# Substitutions in a nanobody against a MerR-type helix-turn-helix protein

The target, an HTH MerR-type domain-containing protein from Actinomycetota, presented a mostly helical site where leucine, isoleucine and aromatic side chains lay among glutamines and charged groups. The chemical problem was to cover the nonpolar surface without stripping water from polar groups and leaving them unpaired.

Target sequence: MTMTVSEAAEQVGLTTYTLRWYEQEGLVEPVGRDSAGRRRYTQQDLDWLILLTRLRRTGMPVRDMRQYAELAREGDSTLAARRQIFEAHRDRVRSRIAELEEDLKVLNYKIEVYGKMEQELC

Starting nanobody: EVQLVESGGGLVQPGGSLTLSCAASGFLSEVDSIAWYRQAPGKKRELVAFINILGRTNYMDSVKGRFTISRDNAKNSVYLQMNSLRAEDTAVYYCAAYNVLLLGTSWGQGTLVTVSS

Backbone model:
């Protein structure tokens, strides 16, 4: 069983434009085509797209995603290098979480200020 | 590495129902997709249904509306509810788990489903 571009996009929560962009950037290998030349996505293709989307949503730079995809295509000899890319990204994500937590403290304070101002006007 | 064991196969009359279970040992919550395949005598193994890590499901055309795949990560189990069974559904059913990081599939041993009068 295989899926069209729009079925694949729906299954992984992406637009067809994003799927084509992944192909342009070398993040996916060319997918199979049917006899009419239409792209046909397998379940393994979808699992790859889901992984890429998680990496992108957490802010992995496209250059790092491309390097990861190239290493994955080389097979088991690159497992350590692929792990190192994820470790660096994990550290990047942890830093962003800490920054967002500090920003949230500022927002909470401003919300408090507005709440006091509303009470004073009443 | 996940190890998979299927159960729930058997003999059932046309129009009947069966629930197949796939018990996993190991880290089912860490696999990317789980699928049921089937292989009838003299035919190629075919993908029947799959469920991805997002919980989205897909089915082969001939089983849509009759079969439902589900996973329960807390119980380390995957299920295939088969309703309105037909003779053409007779096959050995396999549970399979795919890991995108390793590009590898783990297979169960299979459970036989026979649909016959």
């Amino acid at each position: 069983m295989t899926m069209t571009v729009s079925e694949a996009a729906e299954q992984v929560g992406l637009t067809t434009y994003t799927l084509r962009w992944y192909e342009q950037e070398g993040l996916v290998e060319p997918v199979g085509r049917d006899s009419a030349g239409r792209r046909r996505y397998t379940q393994q293709d979808l699992d790859w797209l889901i992984l890429l989307t998680r990496l992108r949503r957490t802010g992995m730079p496209v250059r790092d995603m491309r390097q990861y995809a190239e290493l994955a295509r080389e097979g088991d000899s690159t497992l350590a290098a692929r792990r190192q890319i994820f470790e660096a990204h994990r550290d990047r994500v942890r830093s962003r979480i800490a920054e967002l937590e500090e920003d949230l403290k500022v927002l909470n304070y401003k919300i408090e200020v507005y709440g006091k101002m509303e009470q004073e006007l009443c | 590495e996940v190890q998979l064991v299927e159960s729930g196969g058997g003999l059932v009359q046309p129009g009947g129902s069966l629930t197949l279970s796939c018990a996993a040992s190991g880290f089912l919550s860490e696999v990317d997709s789980i699928a049921w395949y089937r292989q009838a005598p003299g035919k190629k193994r075919e993908l029947v249904a799959f469920i991805n890590i997002l919980g989205r499901t897909n089915y082969m055309d001939s089983v849509k509306g009759r079969f439902t795949i589900s996973r329960d990560n807390a119980k380390n189990s995957v299920y295939l509810q088969m309703n309105s069974l037909r003779a053409e559904d007779t096959a050995v059913y396999y549970c399979a788990a795919y890991n995108v990081l390793l590009l590898g599939t783990s297979w169960g041993q299979g459970t036989l489903v026979t649909v016959s009068s």

All structures were modeled, so every effect on binding is a prediction rather than a measurement. Residues are numbered sequentially along each chain, not by an antibody scheme. Each trial was made from, and compared with, the parent sequence, meaning the best design up to that point.

## Trial 1: tyrosine 59 to methionine

Binder Tyr59, in CDR2, only grazed target Met1. With methionine there, predicted affinity was essentially unchanged, and the parent sequence was kept. The new side chain brushed Met1 just as lightly, suggesting that neither residue contributed much.

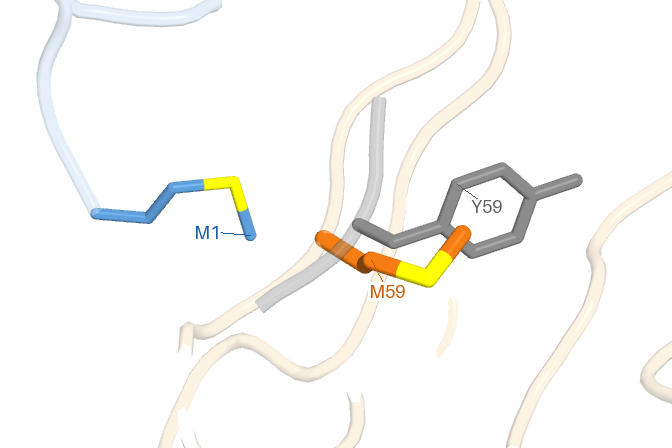
Tyrosine 59 to methionine beside target Met1, with the old side chain gray, the new one orange and target residues blue. Dashes in these pictures mark polar contacts in a single prediction; the text goes by what most predictions agree on, which may be fewer bonds.

## Trial 2: phenylalanine 50 to glutamine and tyrosine 59 to isoleucine

Binder Phe50, in CDR2, rested against target Met1, Met3, Gln43 and Leu46, while binder Tyr59 skimmed Met1. Predicted affinity fell sharply, and both substitutions were dropped. No reliable binding geometry emerged. Losing the ring's nonpolar contacts was a plausible cause, although that change was not tested alone.

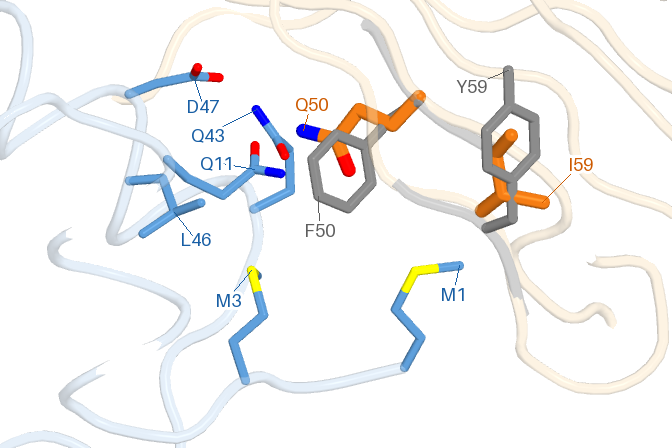
Phenylalanine 50 to glutamine and tyrosine 59 to isoleucine, overlaid on the parent pose, with target Met1, Met3, Gln43 and Leu46.

## Trial 3: valine 100 to arginine

In CDR3, binder Val100 nestled against target Asp47, Trp48 and Leu51. Arginine brought a large fall in predicted affinity, so valine stayed. The complex could not be modeled with confidence. Despite the nearby aspartate, a long, charged side chain probably suited this largely nonpolar patch poorly.

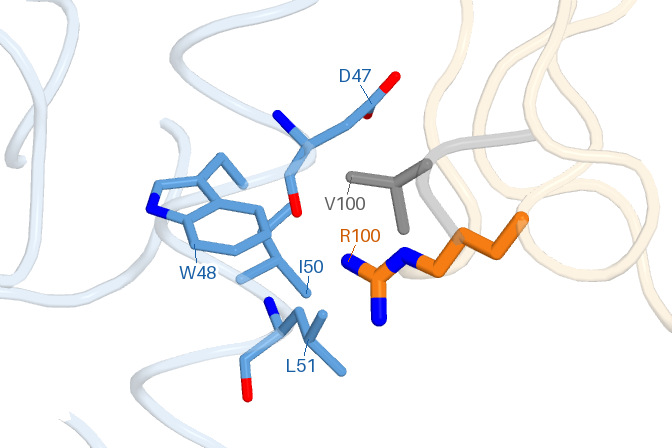
Valine 100 to arginine, overlaid on the parent pose, with target Asp47, Trp48, Ile50 and Leu51.

## Trial 4: serine 33 to alanine and leucine 101 to asparagine

Binder Ser33, in CDR1, touched target Gln43 and hydrogen-bonded to Asp47. Binder Leu101, in CDR3, contacted target Leu51 and Phe86, and its backbone bonded to Arg82. Predicted affinity fell steeply, and the pair was discarded. The new contacts were uncertain. Removing a bonding hydroxyl, placing an amide against hydrophobic residues, or both could have been responsible.

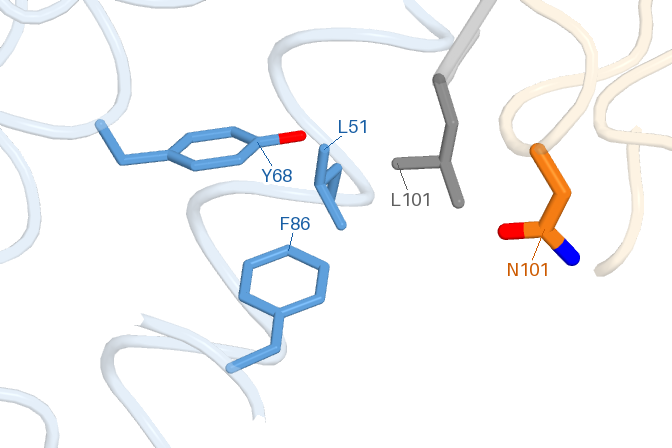
Leucine 101 to asparagine, overlaid on the parent pose, with target Leu51, Tyr68 and Phe86.

## Trial 5: isoleucine 53 to leucine

Binder Ile53, in CDR2, made only glancing contact with target Ile50 and Arg54. Predicted affinity rose, and this variant became the parent sequence.

Leu53 lay against target Asp47 and Ile50, and its backbone hydrogen-bonded to Asp47 and Arg54. Elsewhere, binder Leu103 gained contact with target Trp48 and Ala72, while binder Asp32 lost contact with target Asp47. Moving the side-chain branch one carbon outward may have let the loop settle closer to the helix.

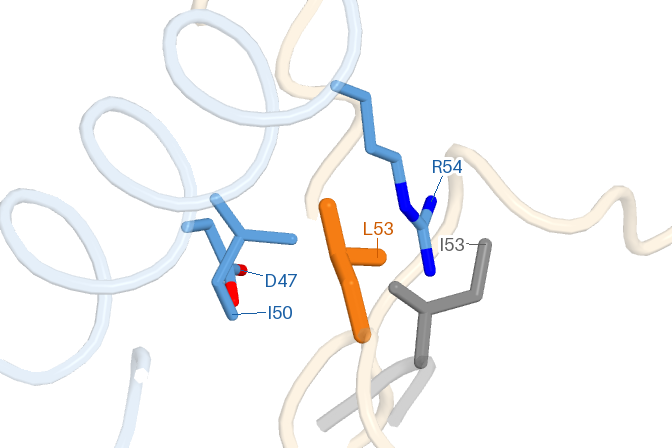
Isoleucine 53 to leucine, with target Asp47, Ile50 and Arg54.

## Trial 6: asparagine 58 to valine

Binder Asn58, in CDR2, scarcely reached target Met1. Valine made predicted affinity fall a long way and was rejected. The model gave no dependable placement, and asparagine's faint contact did not explain so large an effect.

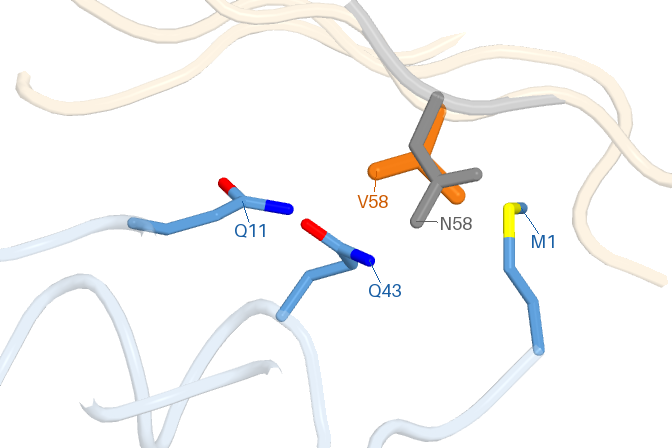
Asparagine 58 to valine, overlaid on the parent pose, with target Met1, Gln11 and Gln43.

## Trial 7: leucine 103 to tyrosine

Binder Leu103, in CDR3, leaned on target Trp48 and Ala72. A steep fall in predicted affinity followed the substitution, and leucine was retained. The bound arrangement was uncertain, but a larger, rigid ring bearing a hydroxyl may not have fitted this nonpolar spot.

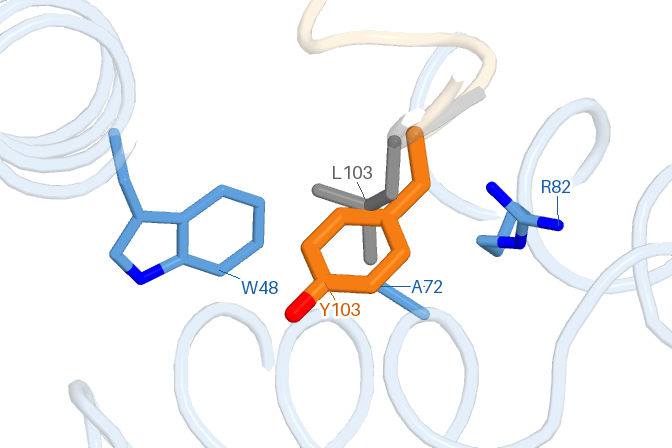
Leucine 103 to tyrosine, with target Trp48, Ala72 and Arg82.

## Trial 8: leucine 101 to valine

Binder Leu101 covered target Leu51 and Phe86, with a backbone hydrogen bond to Arg82. Predicted affinity fell with valine, so the parent sequence stood.

Val101 only brushed target Leu51, Tyr68, Arg82 and Phe86, and the backbone bond from binder Leu53 to target Arg54 disappeared. Although still hydrophobic, valine was apparently too short to fill leucine's space.

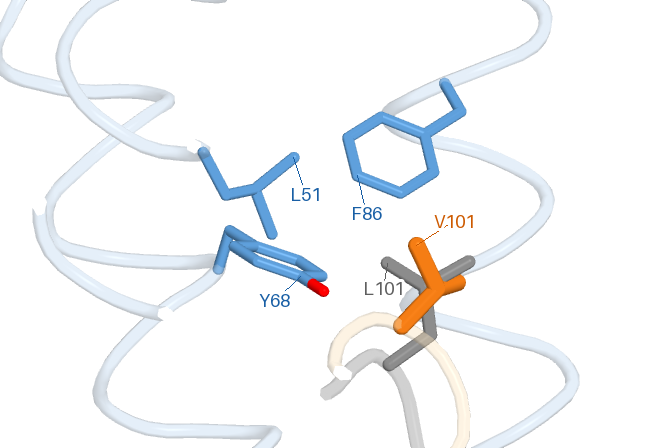
Leucine 101 to valine, with target Leu51, Tyr68 and Phe86.

## Trial 9: asparagine 58 to aspartate and tyrosine 98 to phenylalanine

Binder Asn58 lightly touched target Met1, and binder Tyr98, in CDR3, lay across target Gln44 and Asp47. Predicted affinity fell greatly, and neither substitution was kept. No trustworthy complex resulted. The added negative charge or the missing hydroxyl might have mattered, but their effects could not be separated.

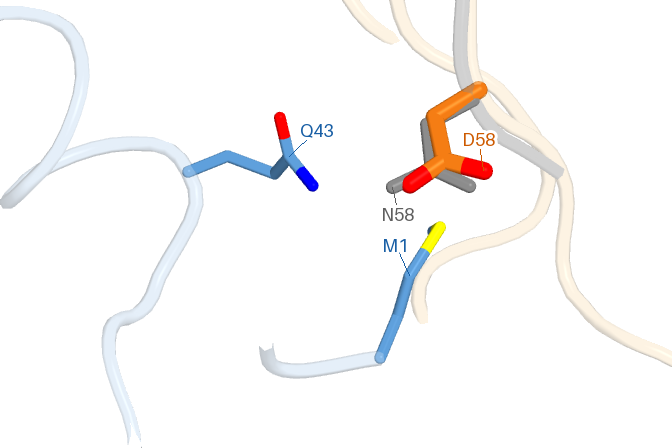
Asparagine 58 to aspartate, overlaid on the parent pose, with target Met1 and Gln43.

## Trial 10: asparagine 52 to threonine

In CDR2, binder Asn52 hydrogen-bonded to target Gln11 and contacted Ile50. Threonine was set aside after predicted affinity fell sharply. Its contacts could not be assigned, but its shorter, branched side chain may have failed to reach the glutamine.

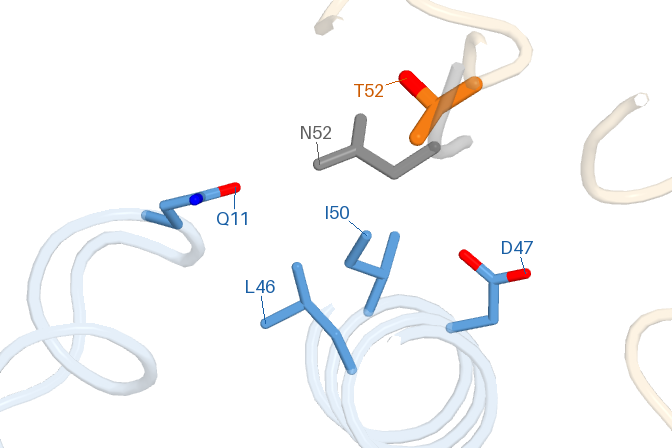
Asparagine 52 to threonine, overlaid on the parent pose, with target Gln11, Leu46, Asp47 and Ile50.

## Trial 11: leucine 53 to tyrosine

Binder Leu53 sat against target Asp47 and Ile50, with backbone bonds to Asp47 and Arg54. Predicted affinity fell far below that of the parent sequence, which was retained. No convincing binding mode appeared. The bulky ring may have prevented the close approach that those backbone bonds required.

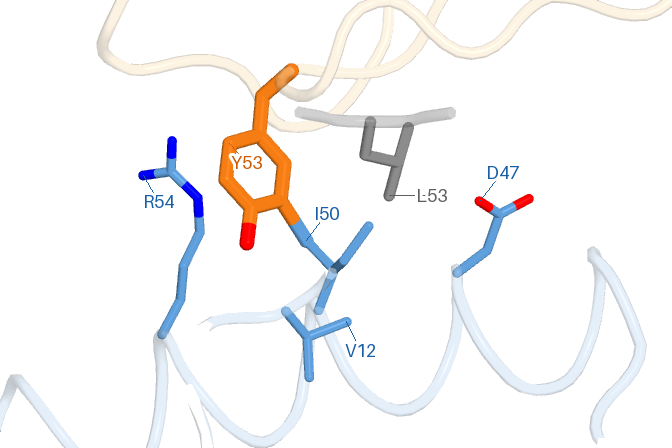
Leucine 53 to tyrosine, with target Val12, Asp47, Ile50 and Arg54.

## Trial 12: tyrosine 98 to asparagine

Binder Tyr98 rested on target Gln44 and Asp47. The substitution caused a large fall in predicted affinity and was not carried forward. The new geometry was unresolved, but a small amide probably could not replace the ring's broad contact surface, even against polar neighbors.

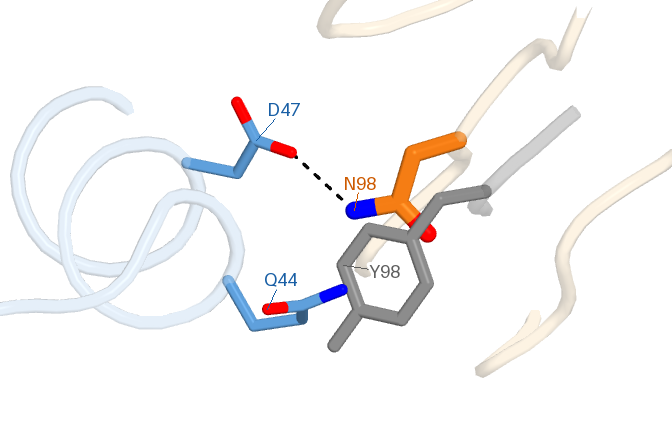
Tyrosine 98 to asparagine, with target Gln44 and Asp47.

## Trial 13: leucine 103 to valine

Binder Leu103 made nonpolar contact with target Trp48 and Ala72. With valine, predicted affinity fell heavily, and leucine stayed. The variant could not be placed reliably. Since both a larger and a smaller residue fared badly here, the position appeared to depend on leucine's length and shape.

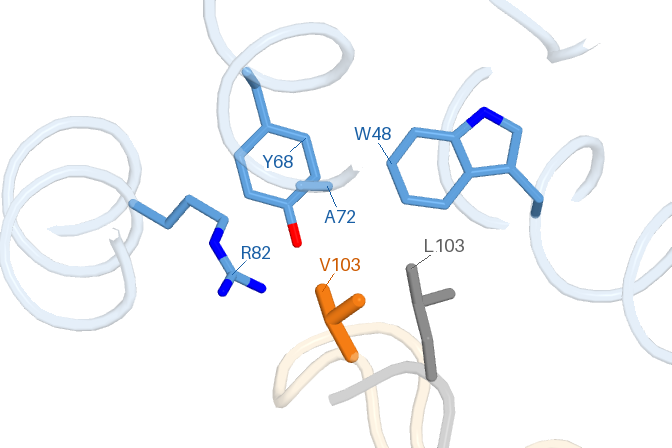
Leucine 103 to valine, with target Trp48, Tyr68, Ala72 and Arg82.

## Trial 14: asparagine 52 to histidine and leucine 53 to tyrosine

Binder Asn52 bonded to target Gln11, the backbone of binder Leu53 bonded to target Asp47 and Arg54, and both touched target Ile50. The fall in predicted affinity was large, and the pair was rejected. Its contacts remained uncertain. Tyrosine 53 had been very costly alone, so this trial revealed little about histidine beyond its failure to compensate.

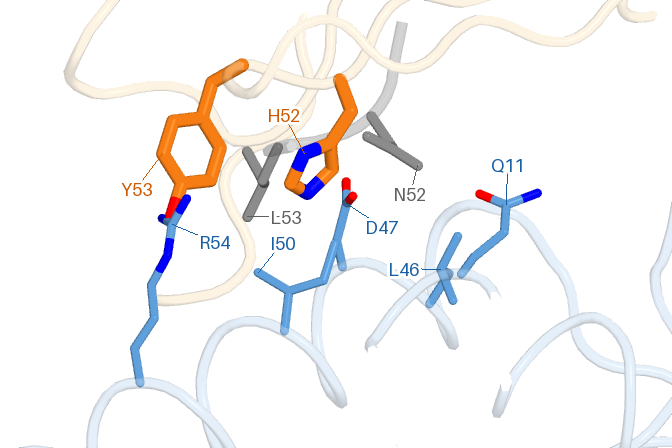
Asparagine 52 to histidine and leucine 53 to tyrosine, overlaid on the parent pose, with target Gln11, Asp47, Ile50 and Arg54.

## Trial 15: threonine 105 to tyrosine

Binder Thr105, in CDR3, was in marginal contact with target Gln44. Tyrosine produced a rise in predicted affinity and entered the parent sequence.

Tyr105 hydrogen-bonded to target Gln44, probably because the longer side chain could span the gap. Binder Asn58 also gained packing and a hydrogen bond with target Gln43, while binder Asn52 lost contact with target Ile50.

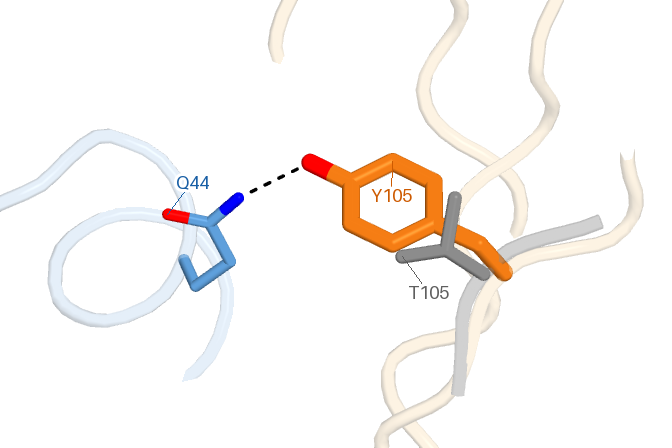
Threonine 105 to tyrosine, with target Gln44.

## Trial 16: serine 33 to asparagine and asparagine 52 to tyrosine

Binder Ser33 hydrogen-bonded to target Asp47, while binder Asn52 bonded to target Gln11 and touched Leu46. Predicted affinity fell steeply, leaving the parent sequence in place. Modeling yielded no credible complex. Both substitutions enlarged small polar residues, so either could have crowded the interface.

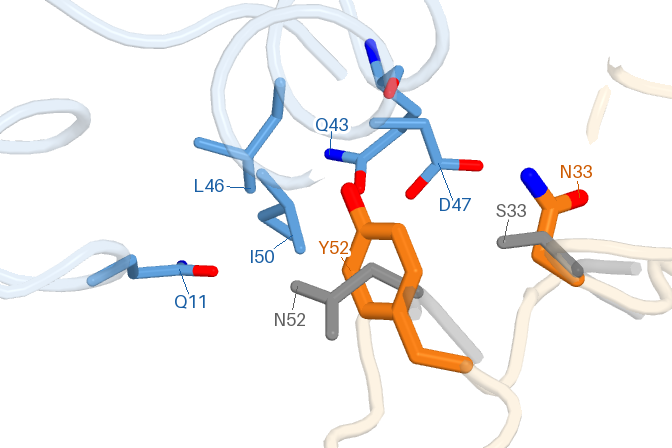
Serine 33 to asparagine and asparagine 52 to tyrosine, overlaid on the parent pose, with target Gln11, Gln43, Leu46 and Asp47.

## Trial 17: leucine 28 to asparagine and glycine 104 to arginine

Neither binder Leu28, in CDR1, nor binder Gly104, in CDR3, had a consistent target contact. Predicted affinity rose, and both substitutions were kept.

Binder Arg104 formed a salt bridge with target Asp76, while binder Asn28 had no lasting partner. Binder Glu30 gained a salt bridge with target Arg54, binder Ser33 a hydrogen bond to target Gln43, and binder Phe50 contact with target Met1. Hydrogen bonds were lost from binder Arg56 to the target Gln11 backbone, and from binder Asn58 to target Gln11 and Gln43. Better charge pairing was a plausible explanation, but neither substitution was tested alone.

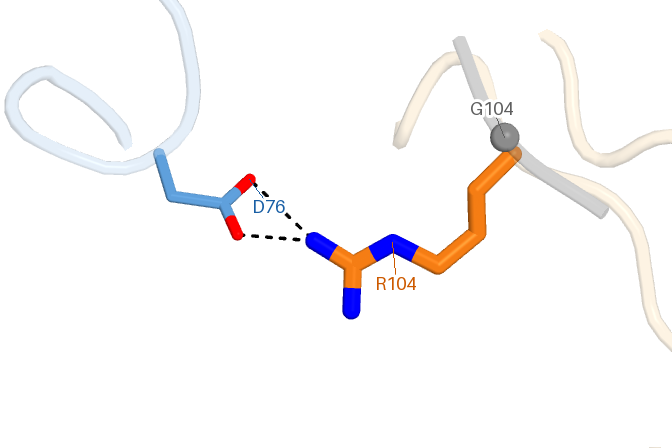
Glycine 104 to arginine, with target Asp76.

## The resulting design

The best design combined leucine 28 to asparagine, isoleucine 53 to leucine, glycine 104 to arginine and threonine 105 to tyrosine. Its predicted affinity rose far above that of the start, and its interface was modeled with confidence.

Final nanobody: EVQLVESGGGLVQPGGSLTLSCAASGFNSEVDSIAWYRQAPGKKRELVAFINLLGRTNYMDSVKGRFTISRDNAKNSVYLQMNSLRAEDTAVYYCAAYNVLLLRYSWGQGTLVTVSS

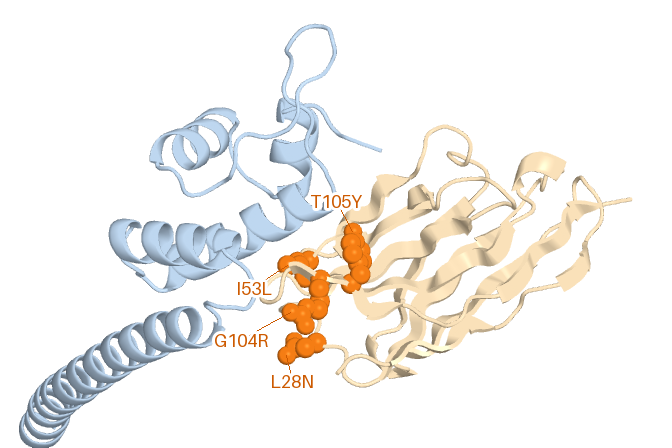
The whole final complex, with the target pale blue, the binder pale orange and side chains that differ from the start as orange spheres.

## What this target wants from a binder

The predictions favored closely fitted aliphatic side chains on the nonpolar surface: binder Leu53 on target Ile50, Val100 on target Trp48 and Leu51, Leu101 on target Leu51, and Leu103 on target Trp48 and Ala72. They also favored a ring at binder position 98, against target Gln44, and probably at 50, against target Met1, Met3 and Leu46.

For the polar groups, the favored design kept small hydrogen-bonding residues, with binder Ser33 facing target Gln43 and Asp47, and binder Asn52 facing target Gln11. Longer side chains reached other partners: binder Tyr105 met target Gln44, Arg104 met target Asp76, and Glu30 met target Arg54.

In the binder, the predictions argued against tyrosine at 53 or 103, arginine at 100, asparagine at 98, threonine at 52, and valine at 58, 101 or 103. Hydrophobicity alone appeared insufficient, since even exchanges among leucine, isoleucine and valine changed predicted affinity.